Scientist: What is the starting design, and how does it sit on its target?

Colleague: It is a 67-residue minibinder with no confidently predicted placement. The target is the RecQ-mediated genome instability protein 2-like from Branchiostoma, possibly just one domain of it. Every structure and binding outcome here is computed rather than measured.

Scientist: The target sequence is: MGEKWKVPARKLFISQLAGGTQLAPGTSNSVGAAGTTLWHVQLNPISTKAWDVNLVWVQGTVVDCDVAGDWLTMDDGQGMAKVEQINSIPKARKNFDKGMYVMVVGYVLQCGTRPVLKAVKVQDLTNHVNHKVMWSLEVTDLQKY

The binder starts as: SLEEELKEEAKKKKDPKLIKVSENQFVLVYRDKDNRIKYYLYIIDEDDDFVVHSEISKLIYEFLLSQ

A model of the two together, with the target as the first chain:
Amino acid sequence: MGEKWKVPARKLFISQLAGGTQLAPGTSNSVGAAGTTLWHVQLNPISTKAWDVNLVWVQGTVVDCDVAGDWLTMDDGQGMAKVEQINSIPKARKNFDKGMYVMVVGYVLQCGTRPVLKAVKVQDLTNHVNHKVMWSLEVTDLQKY
Amino acid sequence: SLEEELKEEAKKKKDPKLIKVSENQFVLVYRDKDNRIKYYLYIIDEDDDFVVHSEISKLIYEFLLSQ
């Protein structure tokens, strides 16, 4: 738990989780309940660059949300993800509305065309227009190598 | 506080410069072991004792500073 300064989240487009595969049975991935599963994610279909991820950072617009505030669906313009277990975050915001722009940090629970994330942090960026505008460039630049 | 912890973490880097870019966001500029300049964005949440951080490009760093 004292590793908050050492483990960065991996910035991705949601569509990049579509082809992610869980690391094979028999790999050593027995750790605590949150963030225990590693997913092999190929970042670019032309190159062989891939990451093994469990904690990811995505940003997008809320397109559907739970009345109780426990889940939302977000769209980053390239894909849609479901974000779950928001009520497990201490002091989590409980009221999300369609059209809000959010940052989500979470553990990947499921890859696929509609991946599922376990929320660690959800932040409303609706009034931070520059973060929205720059997201695509930021993800692309960090994945260059 | 998390801001004070971040200042202490920054001191561990070579030639650190910690820049506040918004209420909850900081950029750390420092040199790595190969003397290359690195830029990191930190988002801190004092209420939840959470830190999210990621490397950013020089281009994004310049954009954040131009605001």
């Amino acid at each position: 738990m004292g590793e908050k300064w050492k483990v960065p989240a991996r910035k991705l487009f949601i569509s990049q989780l579509a082809g992610g595969t869980q690391l094979a049975p028999g790999t050593s991935n027995s750790v605590g309940a949150a963030g225990t599963t590693l997913w092999h994610v190929q970042l670019n279909p032309i190159s062989t660059k891939a990451w093994d991820v469990n904690l990811v950072w995505v940003q997008g617009t809320v397109v559907d949300c739970d009345v109780a505030g426990d889940w939302l669906t977000m769209d980053d313009g390239q894909g849609m993800a479901k974000v779950e277990q928001i009520n497990s975050i201490p002091k989590a915001r409980k009221n999300f509305d369609k059209g809000m722009y959010v940052m989500v940090v979470g553990y990947v629970l499921q890859c696929g065309t509609r991946p599922v994330l376990k929320a660690v942090k959800v932040q409303d960026l609706t009034n931070h227009v520059n973060h929205k505008v720059m997201w695509s460039l930021e993800v692309t630049d960090l994945q260059k190598y | 506080s998390l801001e004070e912890e971040l200042k202490e973490e920054a001191k561990k880097k070579k030639d650190p410069k910690l820049i506040k870019v918004s209420e909850n966001q900081f950029v750390l500029v420092y040199r790595d072991k190969d003397n290359r300049i690195k830029y990191y964005l930190y988002i801190i949440d004092e209420d939840d004792d959470f830190v999210v951080h990621s490397e950013i490009s020089k281009l994004i760093y310049e954009f954040l500073l131009s605001q």

Take D49R, in the binder's fourth strand, with Q67H at its tail. Neither original residue has a reliable contact. Is this variant a stronger or weaker binder than the start?

Colleague: Neither, it is predicted to be about on par. The placement stays uncertain, so the contacts offer no explanation. We stay with the start.

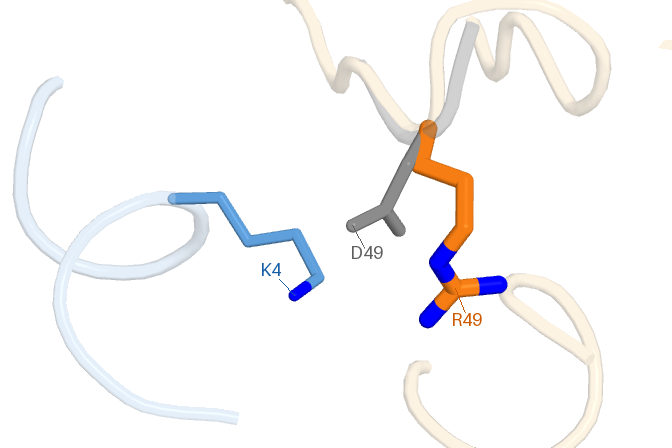
D49R near target Lys4, with the old binder laid onto the new pose; old side chains are gray, new ones orange and target residues blue. Dashes in these pictures mark polar contacts in a single prediction; the text counts only contacts that most of the models share.

Scientist: Binder Ile56, in a loop, has no dependable partner either. Is binding preserved, improved or reduced following I56V?

Colleague: Preserved, in the prediction. Trimming one carbon leaves the binder just as unsettled, and the mutation isn't kept.

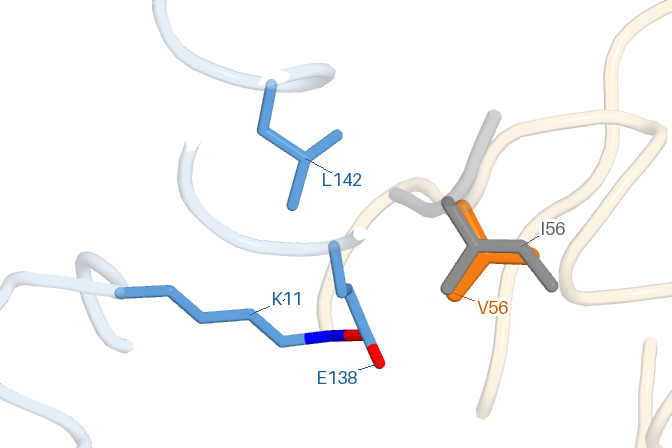
I56V with target Lys11, Glu138 and Leu142.

Scientist: S57T is in that loop and L59F is in the second helix, again with no reliable contacts beforehand. Keep or toss?

Colleague: Keep; predicted binding improves, making this the best design so far. The binder now has a defined position, with Thr57 against target Asp141 and Phe59 against target Met134. Both add nonpolar surface, which may help seat them on the target's helix, but their contributions can't be separated.

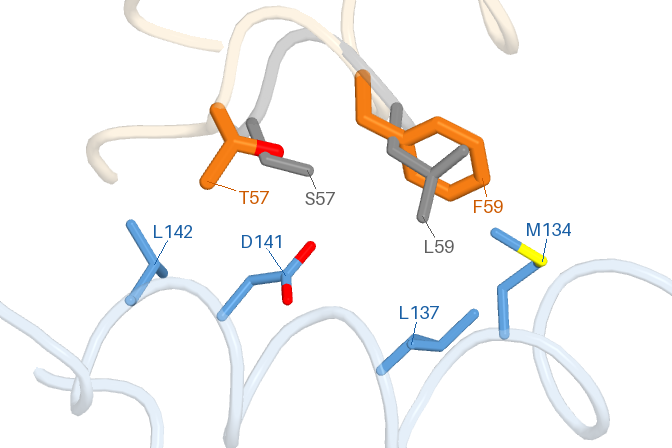
S57T and L59F with target Met134, Leu137, Asp141 and Leu142.

Scientist: Binder Ser54, in the fourth strand, hydrogen-bonds to the backbone of target Ala9 and touches target Lys11 and Trp57. Is binding lost with S54A?

Colleague: No, the model predicts a gain, and we keep it. Ala54 still rests on Trp57, and a methyl may suit that ring better than a hydroxyl does. Binder Tyr40, Thr57 and Ile60 gain contacts with target Pro8, Leu142 and Met134, respectively. That apparently outweighs losing the salt bridges from binder Asp45 and Asp48 to target Lys121, and binder Phe50's contact with target Val105.

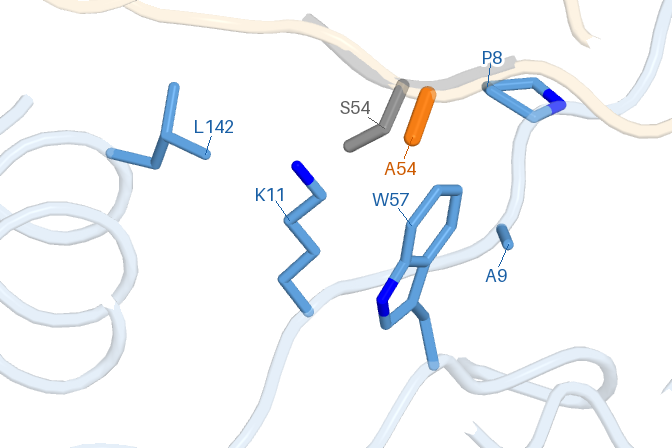
S54A with target Pro8, Ala9, Lys11, Trp57 and Leu142.

Scientist: Binder Tyr42, in the third strand, lies against target Trp5. How does Y42F look for binding?

Colleague: Poor; predicted binding deteriorates and the placement becomes uncertain, so Tyr42 stays. Only the hydroxyl is removed, which suggests it matters, though the contacts don't show why.

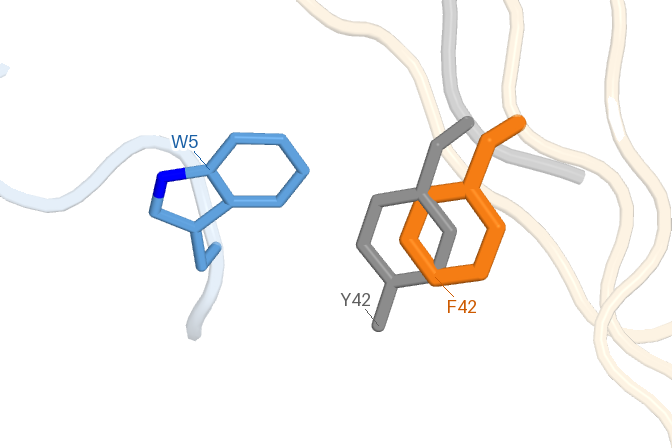
Y42F with target Trp5.

Scientist: Now A54F with I60L. Binder Ala54 touches target Trp57, and Ile60, in the second helix, touches target Met134 and Glu138. Stronger or weaker than the best design so far?

Colleague: Weaker by prediction, with no dependable binding position, so both are dropped. Phenylalanine may be too large for a space that fits serine and alanine, but the leucine could also be responsible.

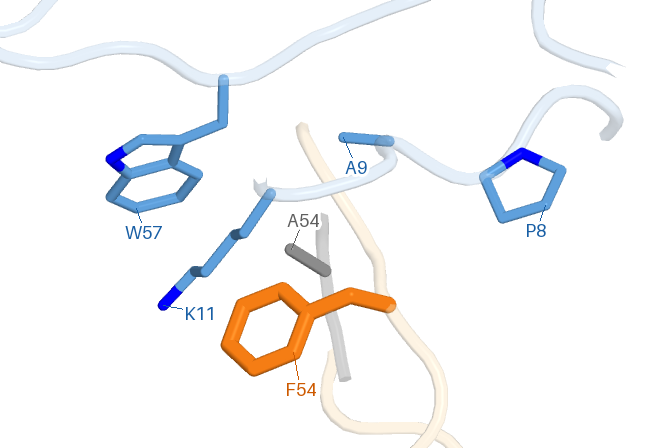
A54F with target Pro8, Ala9, Lys11 and Trp57.

Scientist: Binder Asp49 now forms a salt bridge with target Lys4. Does D49Q preserve, improve or reduce binding?

Colleague: It improves predicted binding and is carried forward. Gln49 has no lasting target contact, while binder Ile43 picks up target Lys121. Exposed salt bridges often contribute little because water competes for both charges. That could make this one expendable, though it doesn't explain the gain.

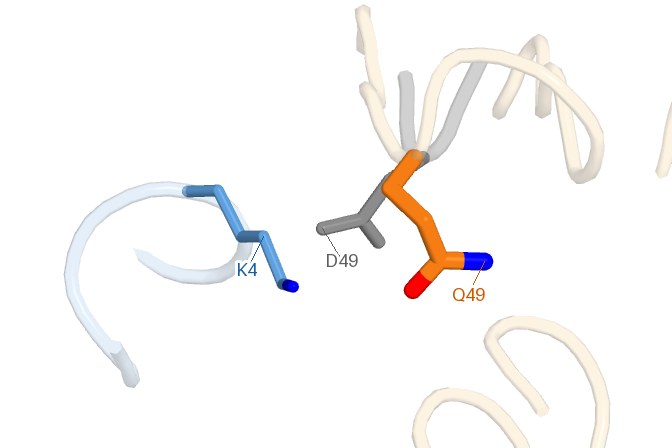
D49Q with target Lys4.

Scientist: Binder His53, in the fourth strand, hydrogen-bonds to the backbone of target Lys4 and Trp5, lies along Trp5, Val7 and Pro8, and pairs backbone to backbone with Ala9. H53F: keep or toss?

Colleague: Either, as predicted binding is about the same; His53 stays. Phenylalanine gives up the bonds to Lys4 and Trp5 but covers target residues Trp5 through Pro8 and retains the Ala9 pairing. Binder Leu2 loses target Trp5, and Tyr40 loses target Pro8. The ring's packing seems to make up for the losses.

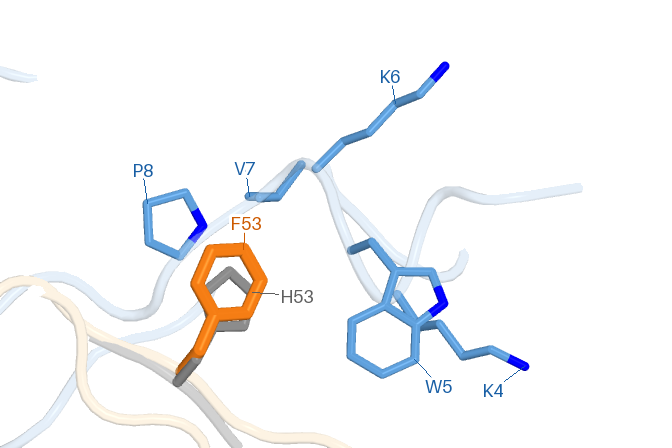
H53F with target Lys4, Trp5, Lys6, Val7 and Pro8.

Scientist: Binder Phe59 has no persistent target contact at this stage. Is binding lost with F59A?

Colleague: No, it's predicted to be preserved, and we stay with Phe59. Alanine just grazes target Met134. Binder Asp47 gains target Lys91, while Leu2 and Glu5 lose target Trp5 and Asp48 loses target Pro90. The large ring appears dispensable in this design.

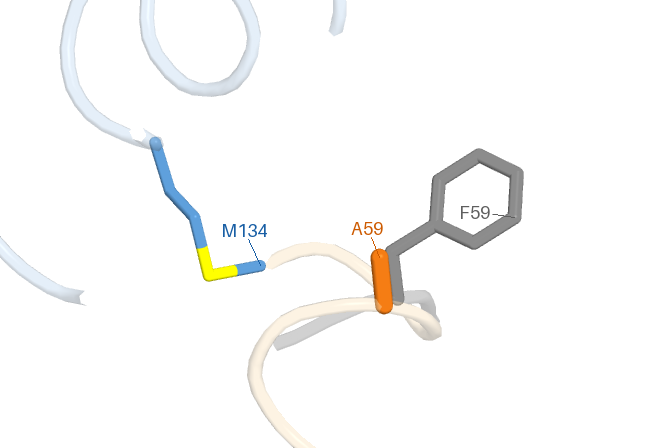
F59A with target Met134.

Scientist: Binder Leu6, in the first helix, rests on target Trp5, and Ile44, in the third strand, brushes it. How does L6V with I44V look?

Colleague: Very poor; predicted binding falls sharply and the placement is unreliable. Both are discarded. Shortening these side chains may loosen the pocket around Trp5, and valine is also less comfortable in a helix. We can't tell which mutation matters more.

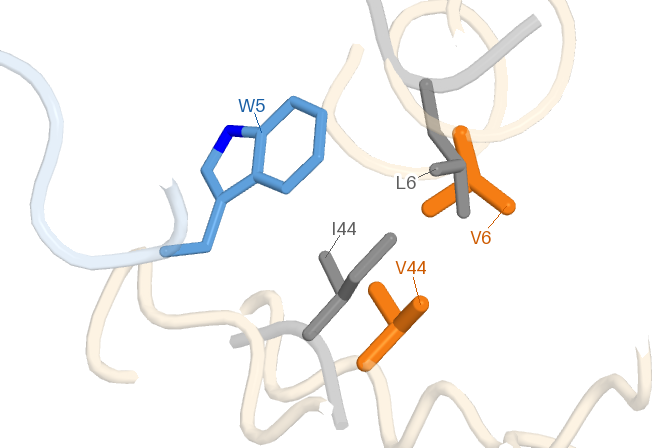
L6V and I44V with target Trp5.

Scientist: Binder Tyr42 and Val51, on neighboring strands, both press against target Trp5. Is the Y42E and V51A variant stronger or weaker?

Colleague: Much weaker in the prediction, with no settled position, so neither is kept. Together they remove hydrophobic surface and introduce a charge where the tryptophan sat, which probably spoils its pocket.

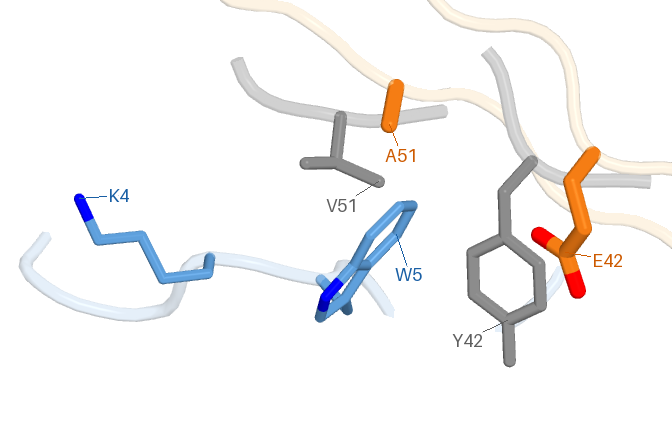
Y42E and V51A with target Lys4 and Trp5.

Scientist: Back to binder His53, with its hydrogen bonds and its packing along the target's N-terminal segment. Is binding preserved, improved or reduced following H53L?

Colleague: Greatly reduced, the model says, and the binder loses its defined position. His53 stays. Phenylalanine was tolerated without side-chain hydrogen bonds, so the likely requirement is a flat aromatic ring, which leucine lacks.

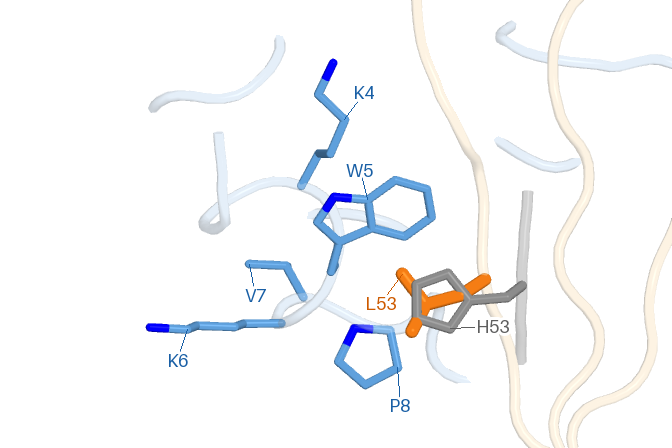
H53L with target Lys4, Trp5, Lys6, Val7 and Pro8.

Scientist: Binder Tyr40, in the third strand, sits against target Pro8. Y40L: keep or toss?

Colleague: Toss; predicted binding worsens greatly. Leucine makes no steady contact. Binder His53 gains target Lys6 but loses its bond to the Lys4 backbone, Leu2 leaves target Trp5, and Asp47 loses its salt bridge to target Lys91. Proline stacks well on aromatic faces, so the tyrosine may help hold this segment in place.

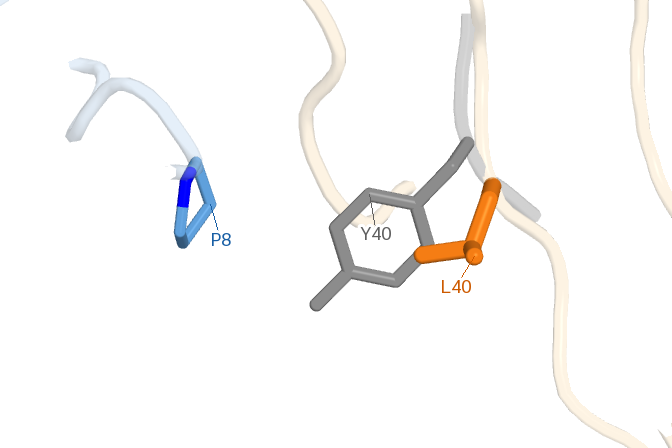
Y40L with target Pro8.

Scientist: Binder Leu2, in the first helix, touches target Trp5, and Asp48, in a loop, touches target Pro90 and Lys91. Is binding lost with L2Y and D48A?

Colleague: No, a gain is predicted, and this becomes the best design so far. Tyr2 lies against target Lys4, while Ala48 skims target Ile89 and Pro90. Binder Asp45 regains its salt bridge to target Lys121 as Ile43 loses that residue, and Asp47 packs against target Lys91. Removing a charge beside a nonpolar patch may help, but so may the tyrosine.

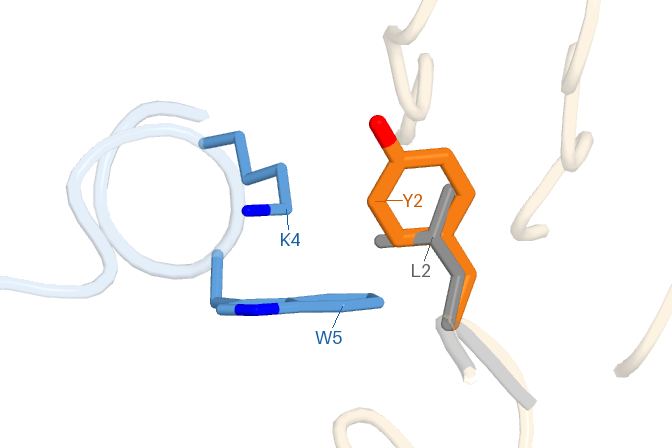
L2Y with target Lys4 and Trp5.

Scientist: Binder Val52, in the fourth strand, nestles against target Trp57, Val105 and Lys121. How does V52D look?

Colleague: Very poor; predicted binding deteriorates sharply, no reliable placement remains, and Val52 stays. Even with a lysine nearby, burying a carboxylate against tryptophan and valine is probably too costly. Aspartate also suits strands less well than valine.

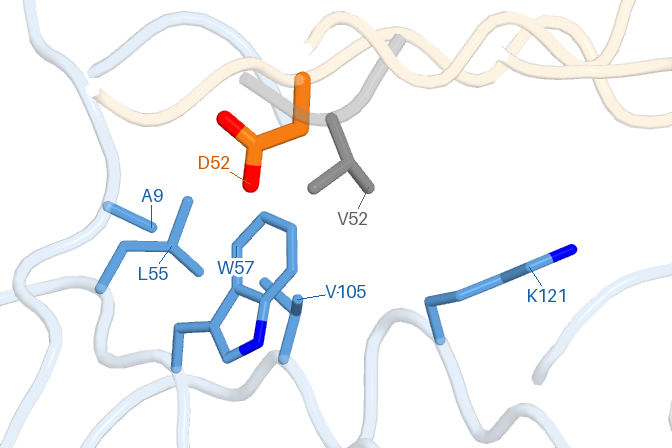
V52D with target Ala9, Leu55, Trp57, Val105 and Lys121.

Scientist: Next is I56V again, with F63M. Binder Ile56 lightly touches target Lys11, Glu138 and Leu142, and Phe63, in the second helix, meets target Asn130 and Met134. Stronger or weaker?

Colleague: Stronger, as modelled, and both are kept. Val56 makes the same faint contacts, while Met63 lies against target Asn130 and His131. Binder Ala48 settles onto target Pro90, and Glu5 loses a salt bridge to target Lys4. Flexible methionine may fit the helix better. Still, I56V was only tried alone in an unsettled binder, so the credit stays with the pair.

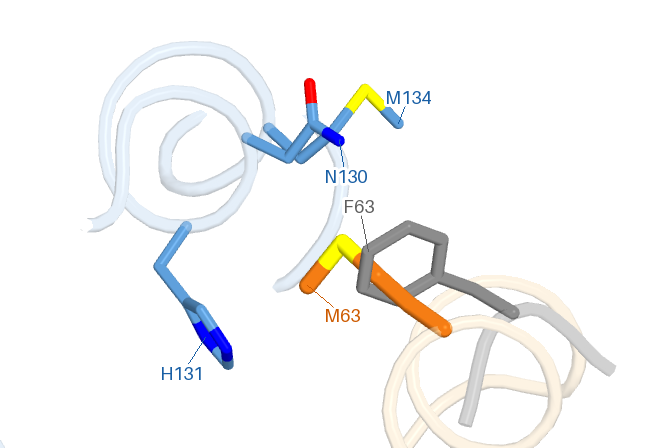
F63M with target Asn130, His131 and Met134.

Scientist: Binder Glu9, in the first helix, only grazes target Trp5. Does E9A preserve, improve or reduce binding?

Colleague: Predicted binding is preserved, and Glu9 stays. Alanine makes no lasting contact, which suggests that the glutamate's light touch adds little.

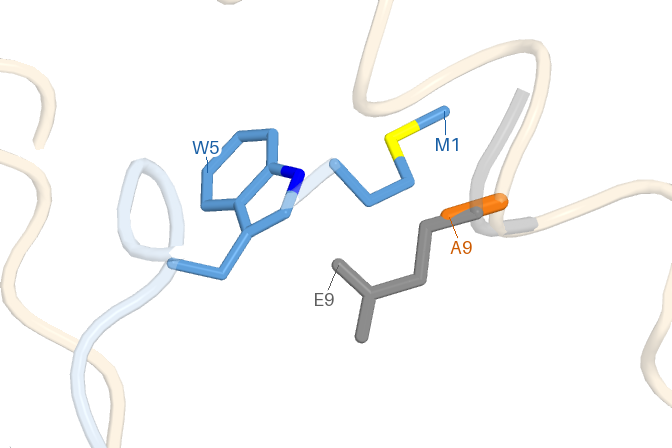
E9A with target Met1 and Trp5.

Scientist: Binder Tyr2 rests on target Lys4, and Ile60 on target Glu138. Y2F with I60M: keep or toss?

Colleague: Keep; predicted binding improves. Phe2 has no steady contact, but binder Phe50 now meets Lys4. Met60 stays against Glu138, and binder Ala48 loses its packing on target Pro90. Methionine may adapt better to the helix surface, though these contacts don't clearly explain the gain or single out either mutation.

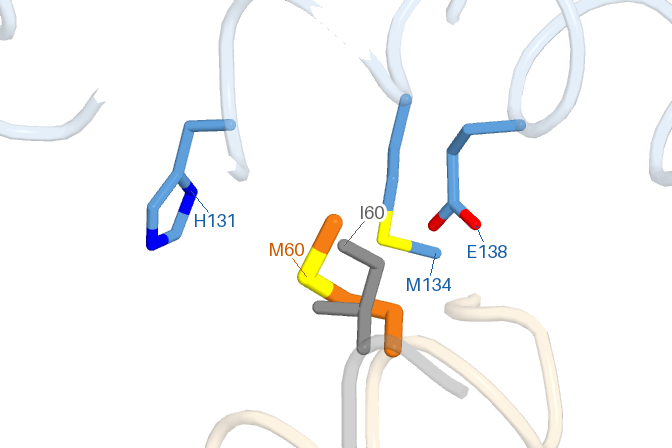
I60M with target His131, Met134 and Glu138.

Scientist: Which design comes out best overall?

Colleague: That last variant. It has a confidently modelled interface and is predicted to bind far better than the start. It carries L2F, D48A, D49Q, S54A, I56V, S57T, L59F, I60M and F63M.

Its sequence is: SFEEELKEEAKKKKDPKLIKVSENQFVLVYRDKDNRIKYYLYIIDEDAQFVVHAEVTKFMYEMLLSQ

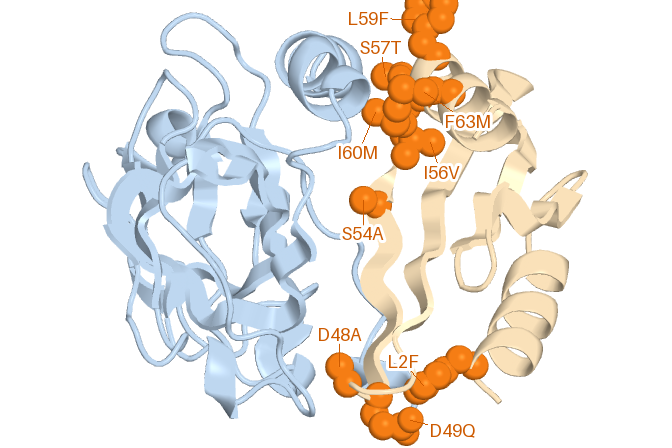
The final complex, with the target pale blue, the binder pale orange and side chains that differ from the start as orange spheres.

Scientist: So what does this target want from a binder?

Colleague: The predictions favor a snug hold on its N-terminal segment. Binder Tyr42 and Val51 pack on target Trp5, Tyr40 meets target Pro8, and position 53 wants an aromatic ring, histidine or phenylalanine, with its backbone paired to target Ala9. Against target Trp57, they favor nonpolar Val52 and a small alanine at 54.

Along the target's helical stretch from Asn130 to Leu142, the favored design has Thr57, which hydrogen-bonds to target Glu138, and methionines at 60 and 63, though each arrived with another mutation. Binder Asp45 and Asp47 form salt bridges with target Lys121 and Lys91, whereas the charges at 9, 48 and 49 and the ring at 59 look dispensable.

The predictions argue against leucine at 40 or 53, removing Tyr42's hydroxyl, and aspartate at 52. On the evidence of paired mutations only, they also discourage bulk at 54 and shrinking or charging the hydrophobic side chains around target Trp5.